The target is the kinetochore protein Spc25-like from Zygoptera, the damselflies, and the sequence shown may be only one domain of it. Spc25 belongs to the Ndc80 complex, which helps attach chromosomes to spindle microtubules. Every structure, contact and binding outcome below is inferred by computation; none is measured.

Target sequence: MMDFCVDIRKDFKAKLQSRIEFFHRCDAITQFMTIQIKNRRDMERLRQQVEDQKKVKESYLESNQLLKQKLKESNMKKENLLKEISDLKTQEQEVIKHRESRVAHVRYLWKSYILAIDFYKSRLNCHIELLDDLIIWSFTNLSVDSKKAFMVKLKNQDDRWSCTAMVPKLKNGDALMEMLKETNDIQGFLSTVRSRFKRIAKLKN

The site combines helices and strands. Its greasy part includes Leu109, Trp110, Tyr113, Ala116, Ile117, Phe119, Tyr120 and Leu124 on helices, and Ile128, Leu130, Ile135, Trp137 and Trp161 on strands. Charged residues lie among and around these: Arg102, Arg123 and Arg194 are basic, while Asp159 and Asp185 are acidic.

The binder is a 78-residue helical miniprotein.

Starting design: MKLMLKLFIILQSYHIEVIEQDEKISSKETIKQAIKVTKNFQNALIKKDFDNEEEYEKVMNKLQNAIDKLEKILKKKK

Backbone model:
Amino acid sequence: MMDFCVDIRKDFKAKLQSRIEFFHRCDAITQFMTIQIKNRRDMERLRQQVEDQKKVKESYLESNQLLKQKLKESNMKKENLLKEISDLKTQEQEVIKHRESRVAHVRYLWKSYILAIDFYKSRLNCHIELLDDLIIWSFTNLSVDSKKAFMVKLKNQDDRWSCTAMVPKLKNGDALMEMLKETNDIQGFLSTVRSRFKRIAKLKN
Amino acid sequence: MKLMLKLFIILQSYHIEVIEQDEKISSKETIKQAIKVTKNFQNALIKKDFDNEEEYEKVMNKLQNAIDKLEKILKKKK
């Protein structure tokens, strides 16, 4: 009788223990699956962070390329401007040289004019005064009396010669003045006037 | 400038005409110096000194004609 009761209790304990072990295995599986789900979420979060960092890195690389390109363009513009400045400085030096050459030429030409005029003044017994647009041509050393004036006043307008005054007035002076206007022969006029003035200076001695 | 050039040409032409009227007014040495002065002046002038090339050539021809006349006078004068 005791053995029958012991057998029923053993069977009940074995079935109960088997159910407890089944629940422990299910709980362990559930915990394992919970951990796996968490790990997969953590890995997906890390993948997203890596992807975000890659996008940020790519953005910086693109920005760096744009800055390098802008720097190259700026350096190119700088080099072009420096070349332009150098070319302008060369042109400036050529203009300065040309200007200095022109000033030297004008100065040389003025010296040549002055020397030539002074040469003829000393050799031809004439004195020339320039007053704006008027030329006073004096014939010197025609008379022993140096106080007597022998001169003509000349104008040159548009390559036309005219005589506006004659001292002393010659007898045919108006005809000579008109002839000068008509012929524009200043050399012949001056030579004729000189000859006439020589006669006057001679007669008054 | 243009007036000074005209004065030089007038003085030069006047010199030649005065020599033809009075051979004793200029010595042989004075004529040689006049030729030298005229040649120096001819060499100093450039086309840029003139308004146009025609005016330049006209003046250069006048100067050369004067040199030629003075050289002829110089050869005759002894």

In the starting model, binder helix 1 supplies most of the contacts. Its Met4, Phe8, Ile10, Leu11 and Tyr14 pack on the target's greasy surface, and its Lys6 forms a salt bridge with target Asp159. Binder helix 2 lies against target Phe119, Ala116 and Tyr113, and the loop after it reaches target Leu109 and His105. Each step below is compared with the best design so far.

The first step combines M4Q + L11H + I46T. For this variant, binding to the target probably deteriorates, and the starting design stays in place. Before the change, binder Met4 packs on target Trp110, Tyr113 and Ile117, Leu11 on Ile117, Tyr120, Ile128 and Trp137, and Ile46 on His105. The variant is not placed reliably enough for its new contacts to be read. All three replacements put polar groups where greasy side chains sat, which may be the cost, but none is tested alone.

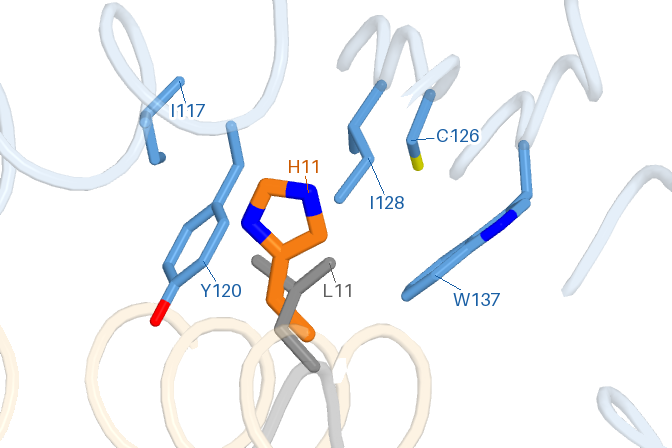
Close-up of L11H, with the old side chain gray, the new one orange, and the target's Ile117, Tyr120, Cys126, Ile128 and Trp137 blue. These views use one predicted model apiece and draw its polar contacts as dashes; the text follows the consensus of the predictions, so the two can differ.

The next step is E17V + Q21E + Q33R. The variant shows unchanged predicted binding, near enough, and is not carried forward. Binder residue 17 moves from target Gln187 to Ser191. Glu21 exchanges a hydrogen bond to target Ser191 for a salt bridge with Arg194, whereas Arg33 keeps its packing on Phe119 but sits near the like charge of Arg123. A gain at one position and a cost at another could offset each other, though the step cannot show this.

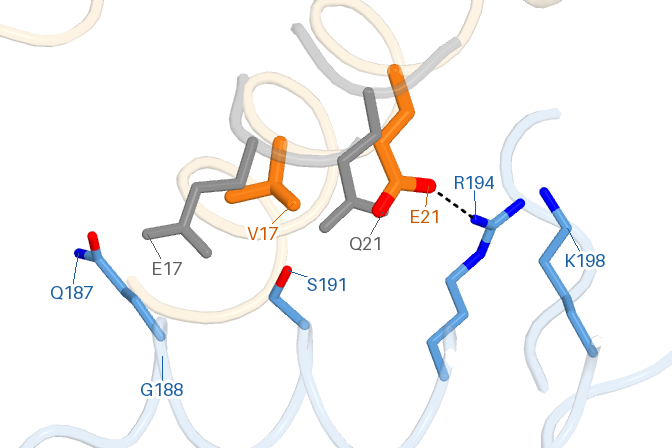
Close-up of E17V and Q21E, with the target's Gln187, Gly188, Ser191, Arg194 and Lys198.

I10L is tried alone, in the middle of binder helix 1. Should it be adopted, the prediction is that the target will be held about equally tightly; the best design so far does not change. Binder Leu10 keeps the packing of Ile10 on target Trp137, Trp161 and Ile186 and adds Leu190. The two side chains are equally greasy and similar in size, which probably explains the small effect.

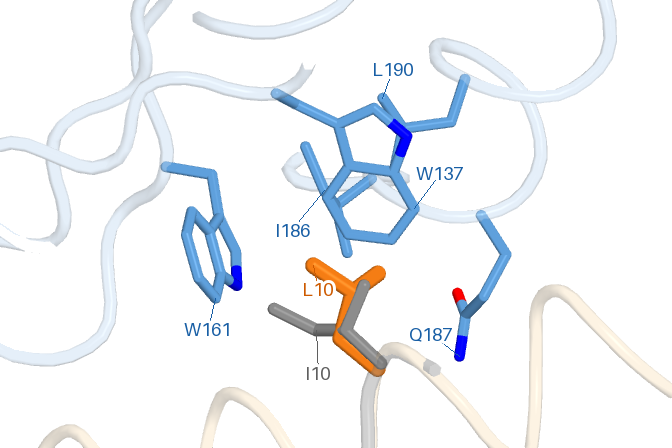
Close-up of I10L, with the target's Trp137, Trp161, Ile186, Gln187 and Leu190.

L11I + E17R + T30D follows. So, this variant versus the best design so far: the variant is predicted to bind tighter, and all three replacements are carried forward. Binder Ile11 keeps target Tyr120, Ile128 and Trp137 but gives up Ile117. Arg17 replaces packing on Gln187 with a salt bridge to Asp185, and Asp30 forms one with Arg123. The new pairs of opposite charges plausibly help, but the gain belongs to the set.

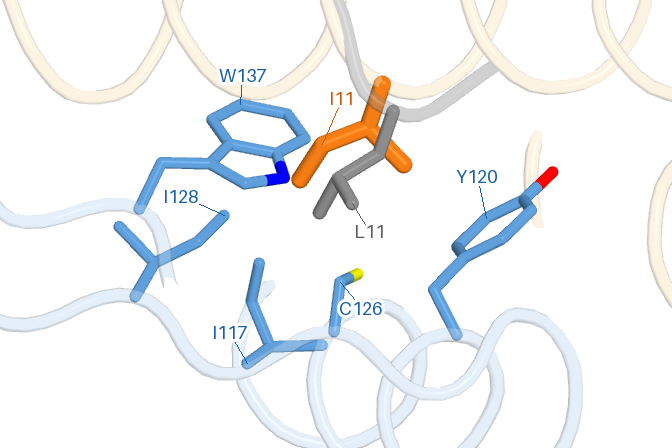
Close-up of L11I, with the target's Ile117, Tyr120, Cys126, Ile128 and Trp137.

I9D changes a helix 1 residue that has no steady contact with the target. For this variant, binding to the target probably improves, and Asp9 is kept. The new side chain makes no steady contact either. Elsewhere, the backbone of binder Met4 gains a hydrogen bond to target Tyr113, while Gln12 loses one to Tyr120. These contacts do not clearly explain the gain; a charged side chain may simply suit a position off the interface better than a greasy one.

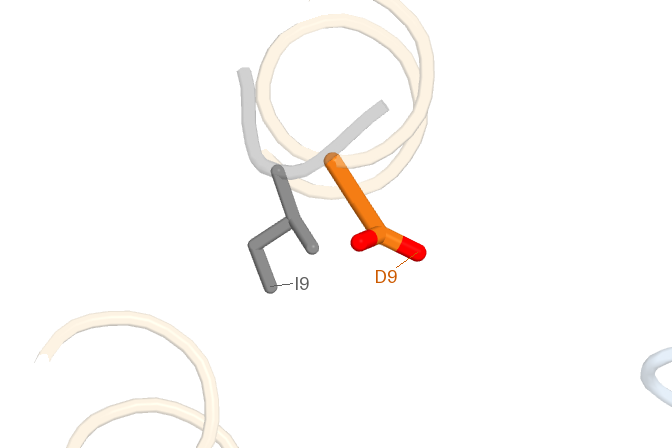
Close-up of I9D, where no target residue is close enough to be drawn.

M1E + R17S + A44L comes next. The variant shows much poorer predicted binding and is set aside. Binder Arg17 has a salt bridge with target Asp185 and packs on Gln187 and Gly188; Ser17 only grazes Gln187 and Ser191. Residue 1 makes slight contact both before and after, and Leu44 keeps the packing of Ala44 on Tyr108 and Leu109. Losing the charge pair at position 17 is a likely contributor, but the step does not isolate it.

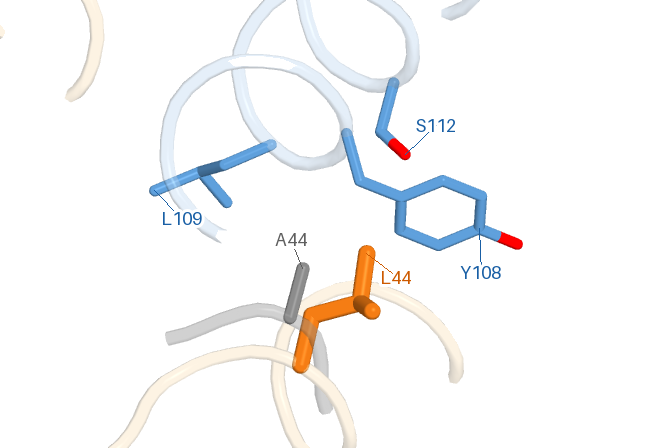
Close-up of A44L, with the target's Tyr108, Leu109 and Ser112.

V37W + K48Y alters binder helix 2 and the loop after it. Should this pair be adopted, the prediction is that the target will be held much more weakly, so the best design so far stands. Val37 packs on target Ala116, whereas Trp37 shifts to Leu115 and Phe119. Tyr48 gains packing on Leu109. The bulk of tryptophan may be hard to fit where valine sat, but the fault could lie with either replacement.

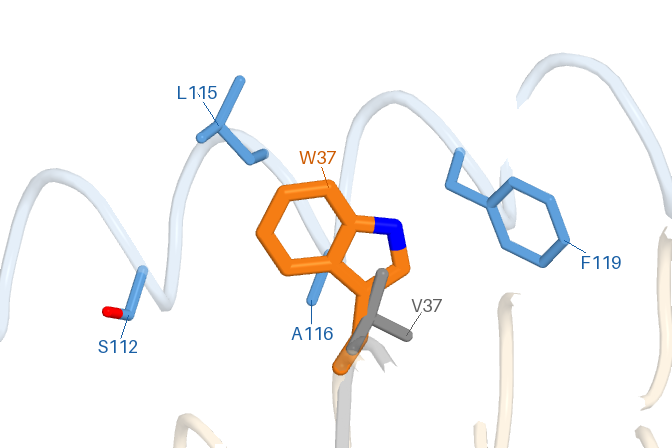
Close-up of V37W, with the target's Ser112, Leu115, Ala116 and Phe119.

N40Y is a single replacement on binder helix 2. So, this variant versus the best design so far: the variant is predicted to bind weaker, and Asn40 stays. Asn40 hydrogen-bonds to target Ser112; Tyr40 loses that bond and touches Tyr108 and Ser112 only lightly. Contacts also disappear nearby, including the packing of binder Gln12 and Ala34 on Tyr120. The larger ring apparently does not repay the lost polar contact.

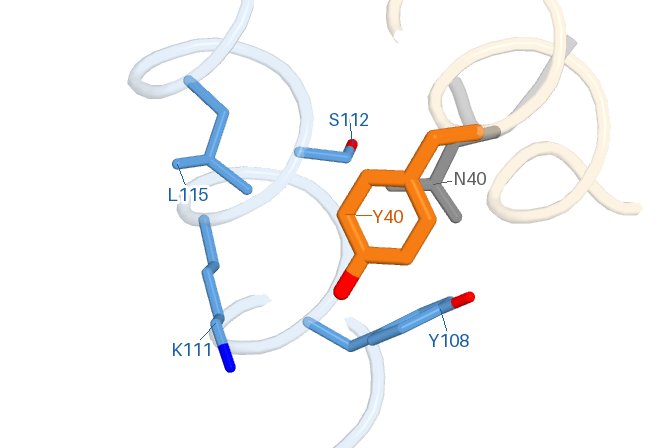
Close-up of N40Y, with the target's Tyr108, Lys111, Ser112 and Leu115.

S13G + Y14F changes two neighbors on binder helix 1. For this variant, binding to the target probably improves, and both replacements are carried forward. Phe14 keeps all the packing of Tyr14 on target Leu124, Trp137, Phe139, Leu190, Ser191 and Arg194, losing only a hydrogen bond to Arg194. Gly13 gives up most of its contact with Gln187. Phenylalanine, being less polar, may suit this largely greasy pocket better, though the share of each replacement is unknown.

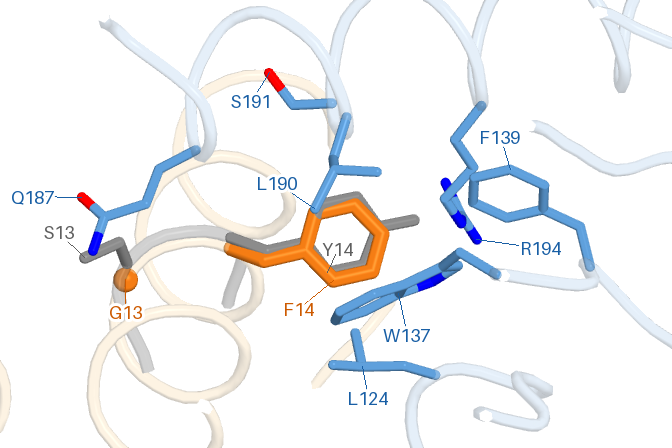
Close-up of Y14F and S13G, with the target's Leu124, Trp137, Phe139, Gln187, Leu190, Ser191 and Arg194.

M4S + V18T + L45E is the next combination. The variant shows much poorer predicted binding, and nothing is kept. Binder Ser4 holds on to target Tyr113 but loses Leu109, Trp110 and the backbone hydrogen bond to Tyr113. Thr18 loses Leu124 while keeping Arg194, and Glu45 trades packing on Leu109 for a glancing touch on His105. Each replacement is more polar and loses greasy contact, a plausible shared cause.

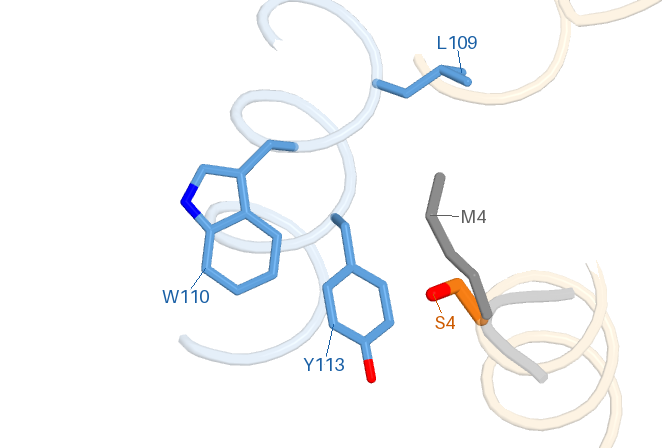
Close-up of M4S, with the target's Leu109, Trp110 and Tyr113.

L3M + F8I + F14E touches three packed positions on binder helix 1. Should this set be adopted, the prediction is that the target will be held much more weakly; the best design so far is retained. Met3 gains target Asp133 and Ile135, but Ile8 keeps only Tyr113 and loses Ala116, Ile117 and Tyr120. Glu14 keeps Leu124 alone from the whole pocket around Phe14. A negative charge in such greasy surroundings is probably costly, with the smaller Ile8 perhaps adding to the loss.

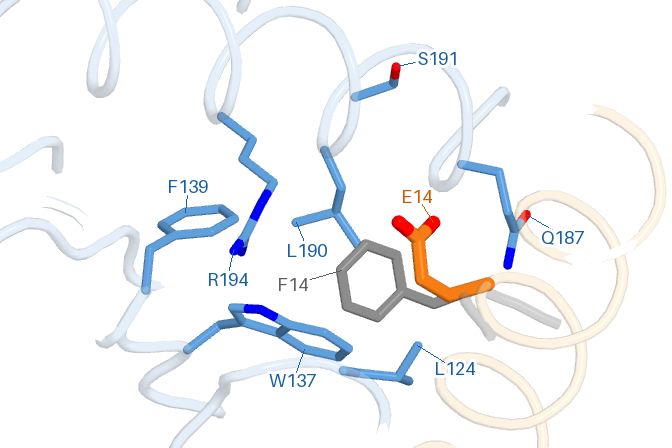
Close-up of F14E, with the target's Leu124, Trp137, Phe139, Gln187, Leu190, Ser191 and Arg194.

K6N + H15V + L45Y follows. So, this variant versus the best design so far: the variant is predicted to bind much weaker and is dropped. Binder Asn6 makes no steady contact, so both the hydrogen bond to target Asn156 and the salt bridge with Asp159 disappear. Val15 keeps Tyr120 and Leu124, and Tyr45 keeps Leu109 while gaining a hydrogen bond to Tyr113. The lost positive charge at position 6 is the clearest suspect, though not a proven one.

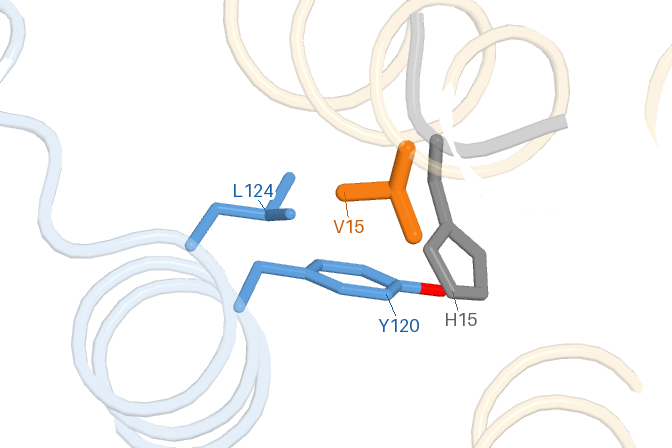
Close-up of H15V, with the target's Tyr120 and Leu124.

L7K + D30E is a pair on binder helices 1 and 2. For this variant, binding to the target probably deteriorates, and Leu7 and Asp30 remain. Lys7 still packs on target Leu130, adds Ile117 and Ile128, and hydrogen-bonds to the backbone of Ile128. Glu30 keeps both the packing and the salt bridge with Arg123. The direct contacts therefore do not explain the loss; the cost of burying a charge among greasy residues is one possibility.

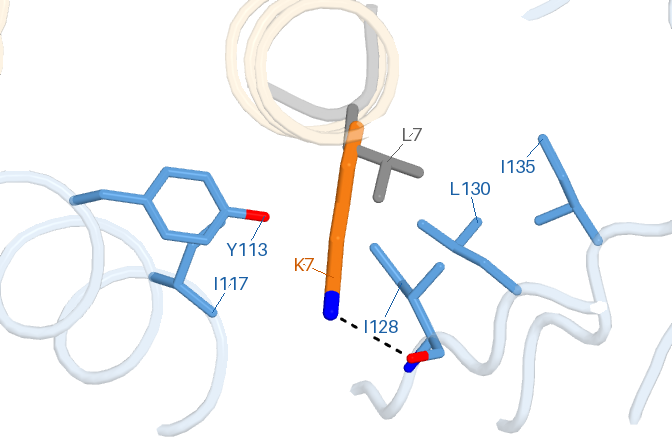
Close-up of L7K, with the target's Tyr113, Ile117, Ile128, Leu130 and Ile135.

D22E + A34L + L45K comes next. The variant shows much poorer predicted binding and is not adopted. Binder Glu22 gains salt bridges with target Arg194 and Lys198, and Leu34 keeps the packing of Ala34 on Phe119 and Tyr120. Lys45, however, loses Leu109 and only skims Arg102 and His105. Placing a positive charge near Arg102 in exchange for greasy packing may hurt, but the three effects cannot be separated.

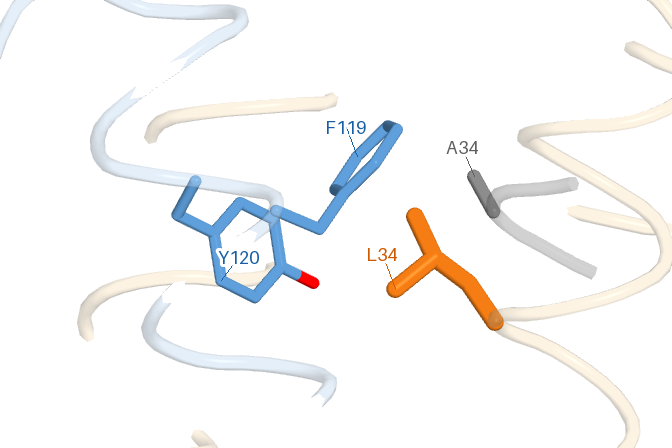
Close-up of A34L, with the target's Phe119 and Tyr120.

K58R lies on binder helix 3. Should it be adopted, the prediction is that the target will be held about equally tightly, and Lys58 is left in place. Neither side chain has a steady contact with the target, and both carry a positive charge, so a small effect is unsurprising.

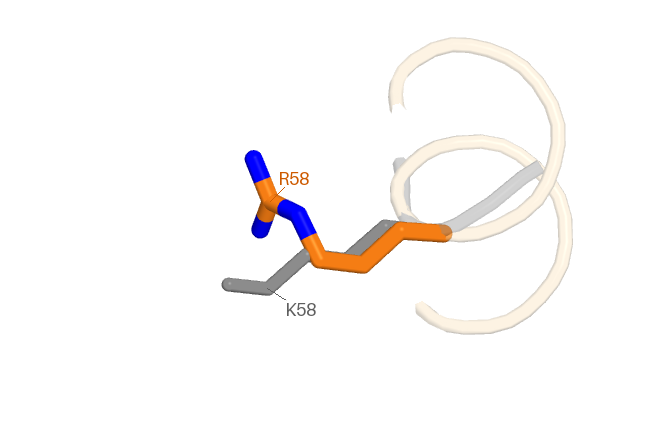
Close-up of K58R, where no target residue is close enough to be drawn.

I10H + D49H pairs a helix 1 position with a loop position. So, this variant versus the best design so far: the variant is predicted to bind much weaker, and neither replacement is kept. Binder His10 retains target Trp161 and Ile186 but loses Trp137. His49 loses the hydrogen bond of Asp49 to His105 and merely grazes His105 and Leu109. A more polar ring at position 10 probably suits the greasy surface less well, but the loop change may matter as much.

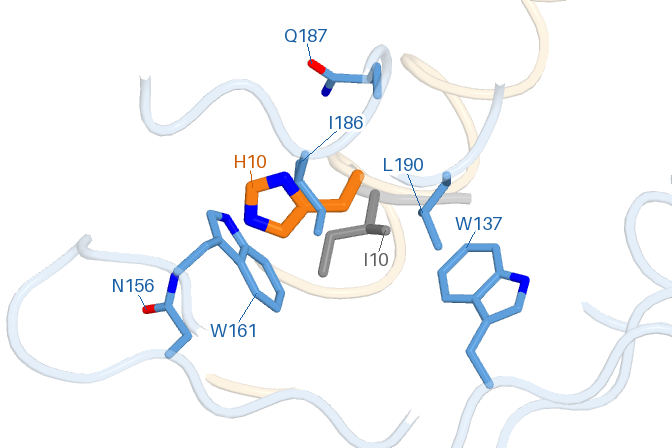
Close-up of I10H, with the target's Trp137, Asn156, Trp161, Ile186, Gln187 and Leu190.

L7Y + R17Q + Q21H changes three helix 1 positions. For this variant, binding to the target probably deteriorates, and by a large margin; the best design so far is unchanged. Binder Tyr7 leaves target Leu130 for Tyr113, Ile117 and Ile128. Gln17 keeps Gln187 and gains a hydrogen bond to the backbone of Gly188, but its salt bridge with Asp185 is gone. His21 loses its contacts with Ser191. The missing charge pair is a reasonable partial explanation.

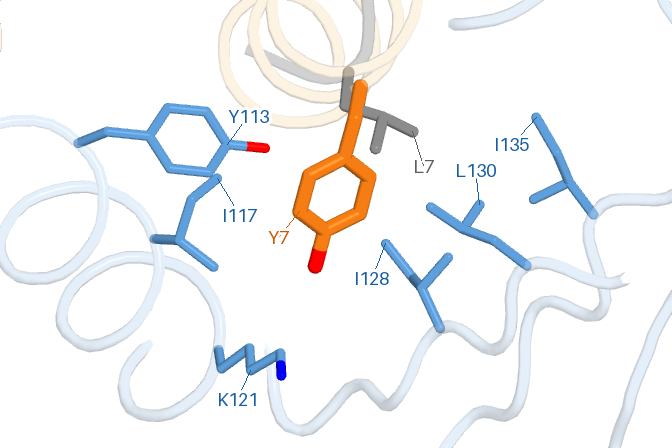
Close-up of L7Y, with the target's Tyr113, Ile117, Lys121, Ile128, Leu130 and Ile135.

I10L + I25F returns to position 10 and adds a loop residue. The variant shows better predicted binding, and both replacements are carried forward. Binder Leu10 again keeps target Trp137, Trp161 and Ile186 and adds Leu190. Phe25 packs on Arg123 and Leu124, where Ile25 made only passing contact with Arg123 and Arg194. Since I10L alone makes little difference in an earlier background, the larger, aromatic Phe25 may bring much of the gain, but it is not tested alone.

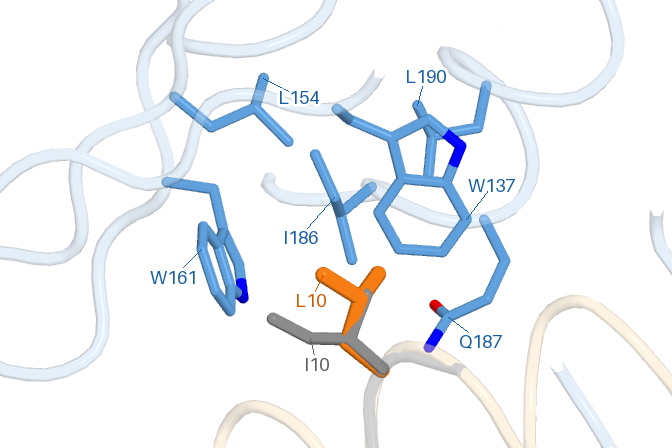
Close-up of I10L, with the target's Trp137, Leu154, Trp161, Ile186, Gln187 and Leu190.

This last variant is the best design overall, and it is predicted to bind much more tightly than the starting design. It carries I9D, I10L, L11I, S13G, Y14F, E17R, I25F and T30D, and its modelled interface is confident.

Final design: MKLMLKLFDLIQGFHIRVIEQDEKFSSKEDIKQAIKVTKNFQNALIKKDFDNEEEYEKVMNKLQNAIDKLEKILKKKK

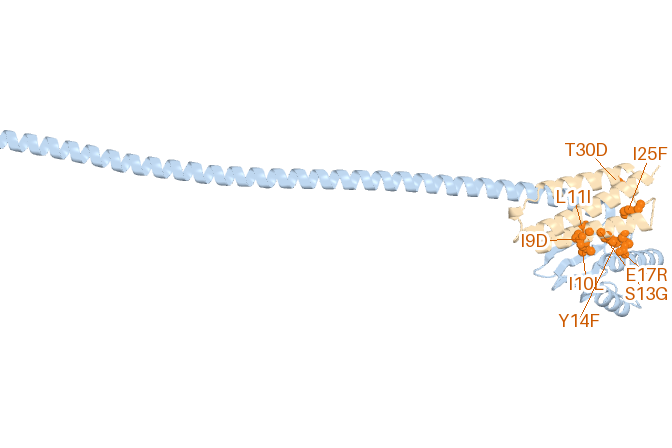
The whole final complex, with the target pale blue, the binder pale orange, and the side chains that differ from the start shown as orange spheres.

Taken together, the predictions favor a binder whose first helix fills the target's greasy surface. Positions 4, 7, 8, 10, 11 and 14 carry most of this. Leucine or isoleucine serves at 10 and 11, leucine at 7, methionine at 4, and phenylalanine at 8 and 14. Polar or charged replacements at 4, 7, 10, 11 and 14 all occur in variants predicted to be weaker, though always alongside other changes.

Charge appears to help at the edges, where it meets its opposite: a lysine at 6 for target Asp159, an arginine at 17 for Asp185, and an acidic residue at 30 for Arg123. The variants that lose the pairs at 6 or 17 are all predicted to be much weaker, again in combination with other replacements.

On the second helix, a small valine at 37 and an asparagine at 40 are favored over large aromatics; only the case at 40 is tested alone. In the loops, phenylalanine at 25 and leucine at 45 look suitable, and every set that replaces Leu45 does much worse. Away from the interface, Asp9 is favored over isoleucine, while lysine and arginine at 58 are about equal. New contacts alone are a poor guide: both replacements of Leu7 gain some, yet their variants are predicted to bind more weakly.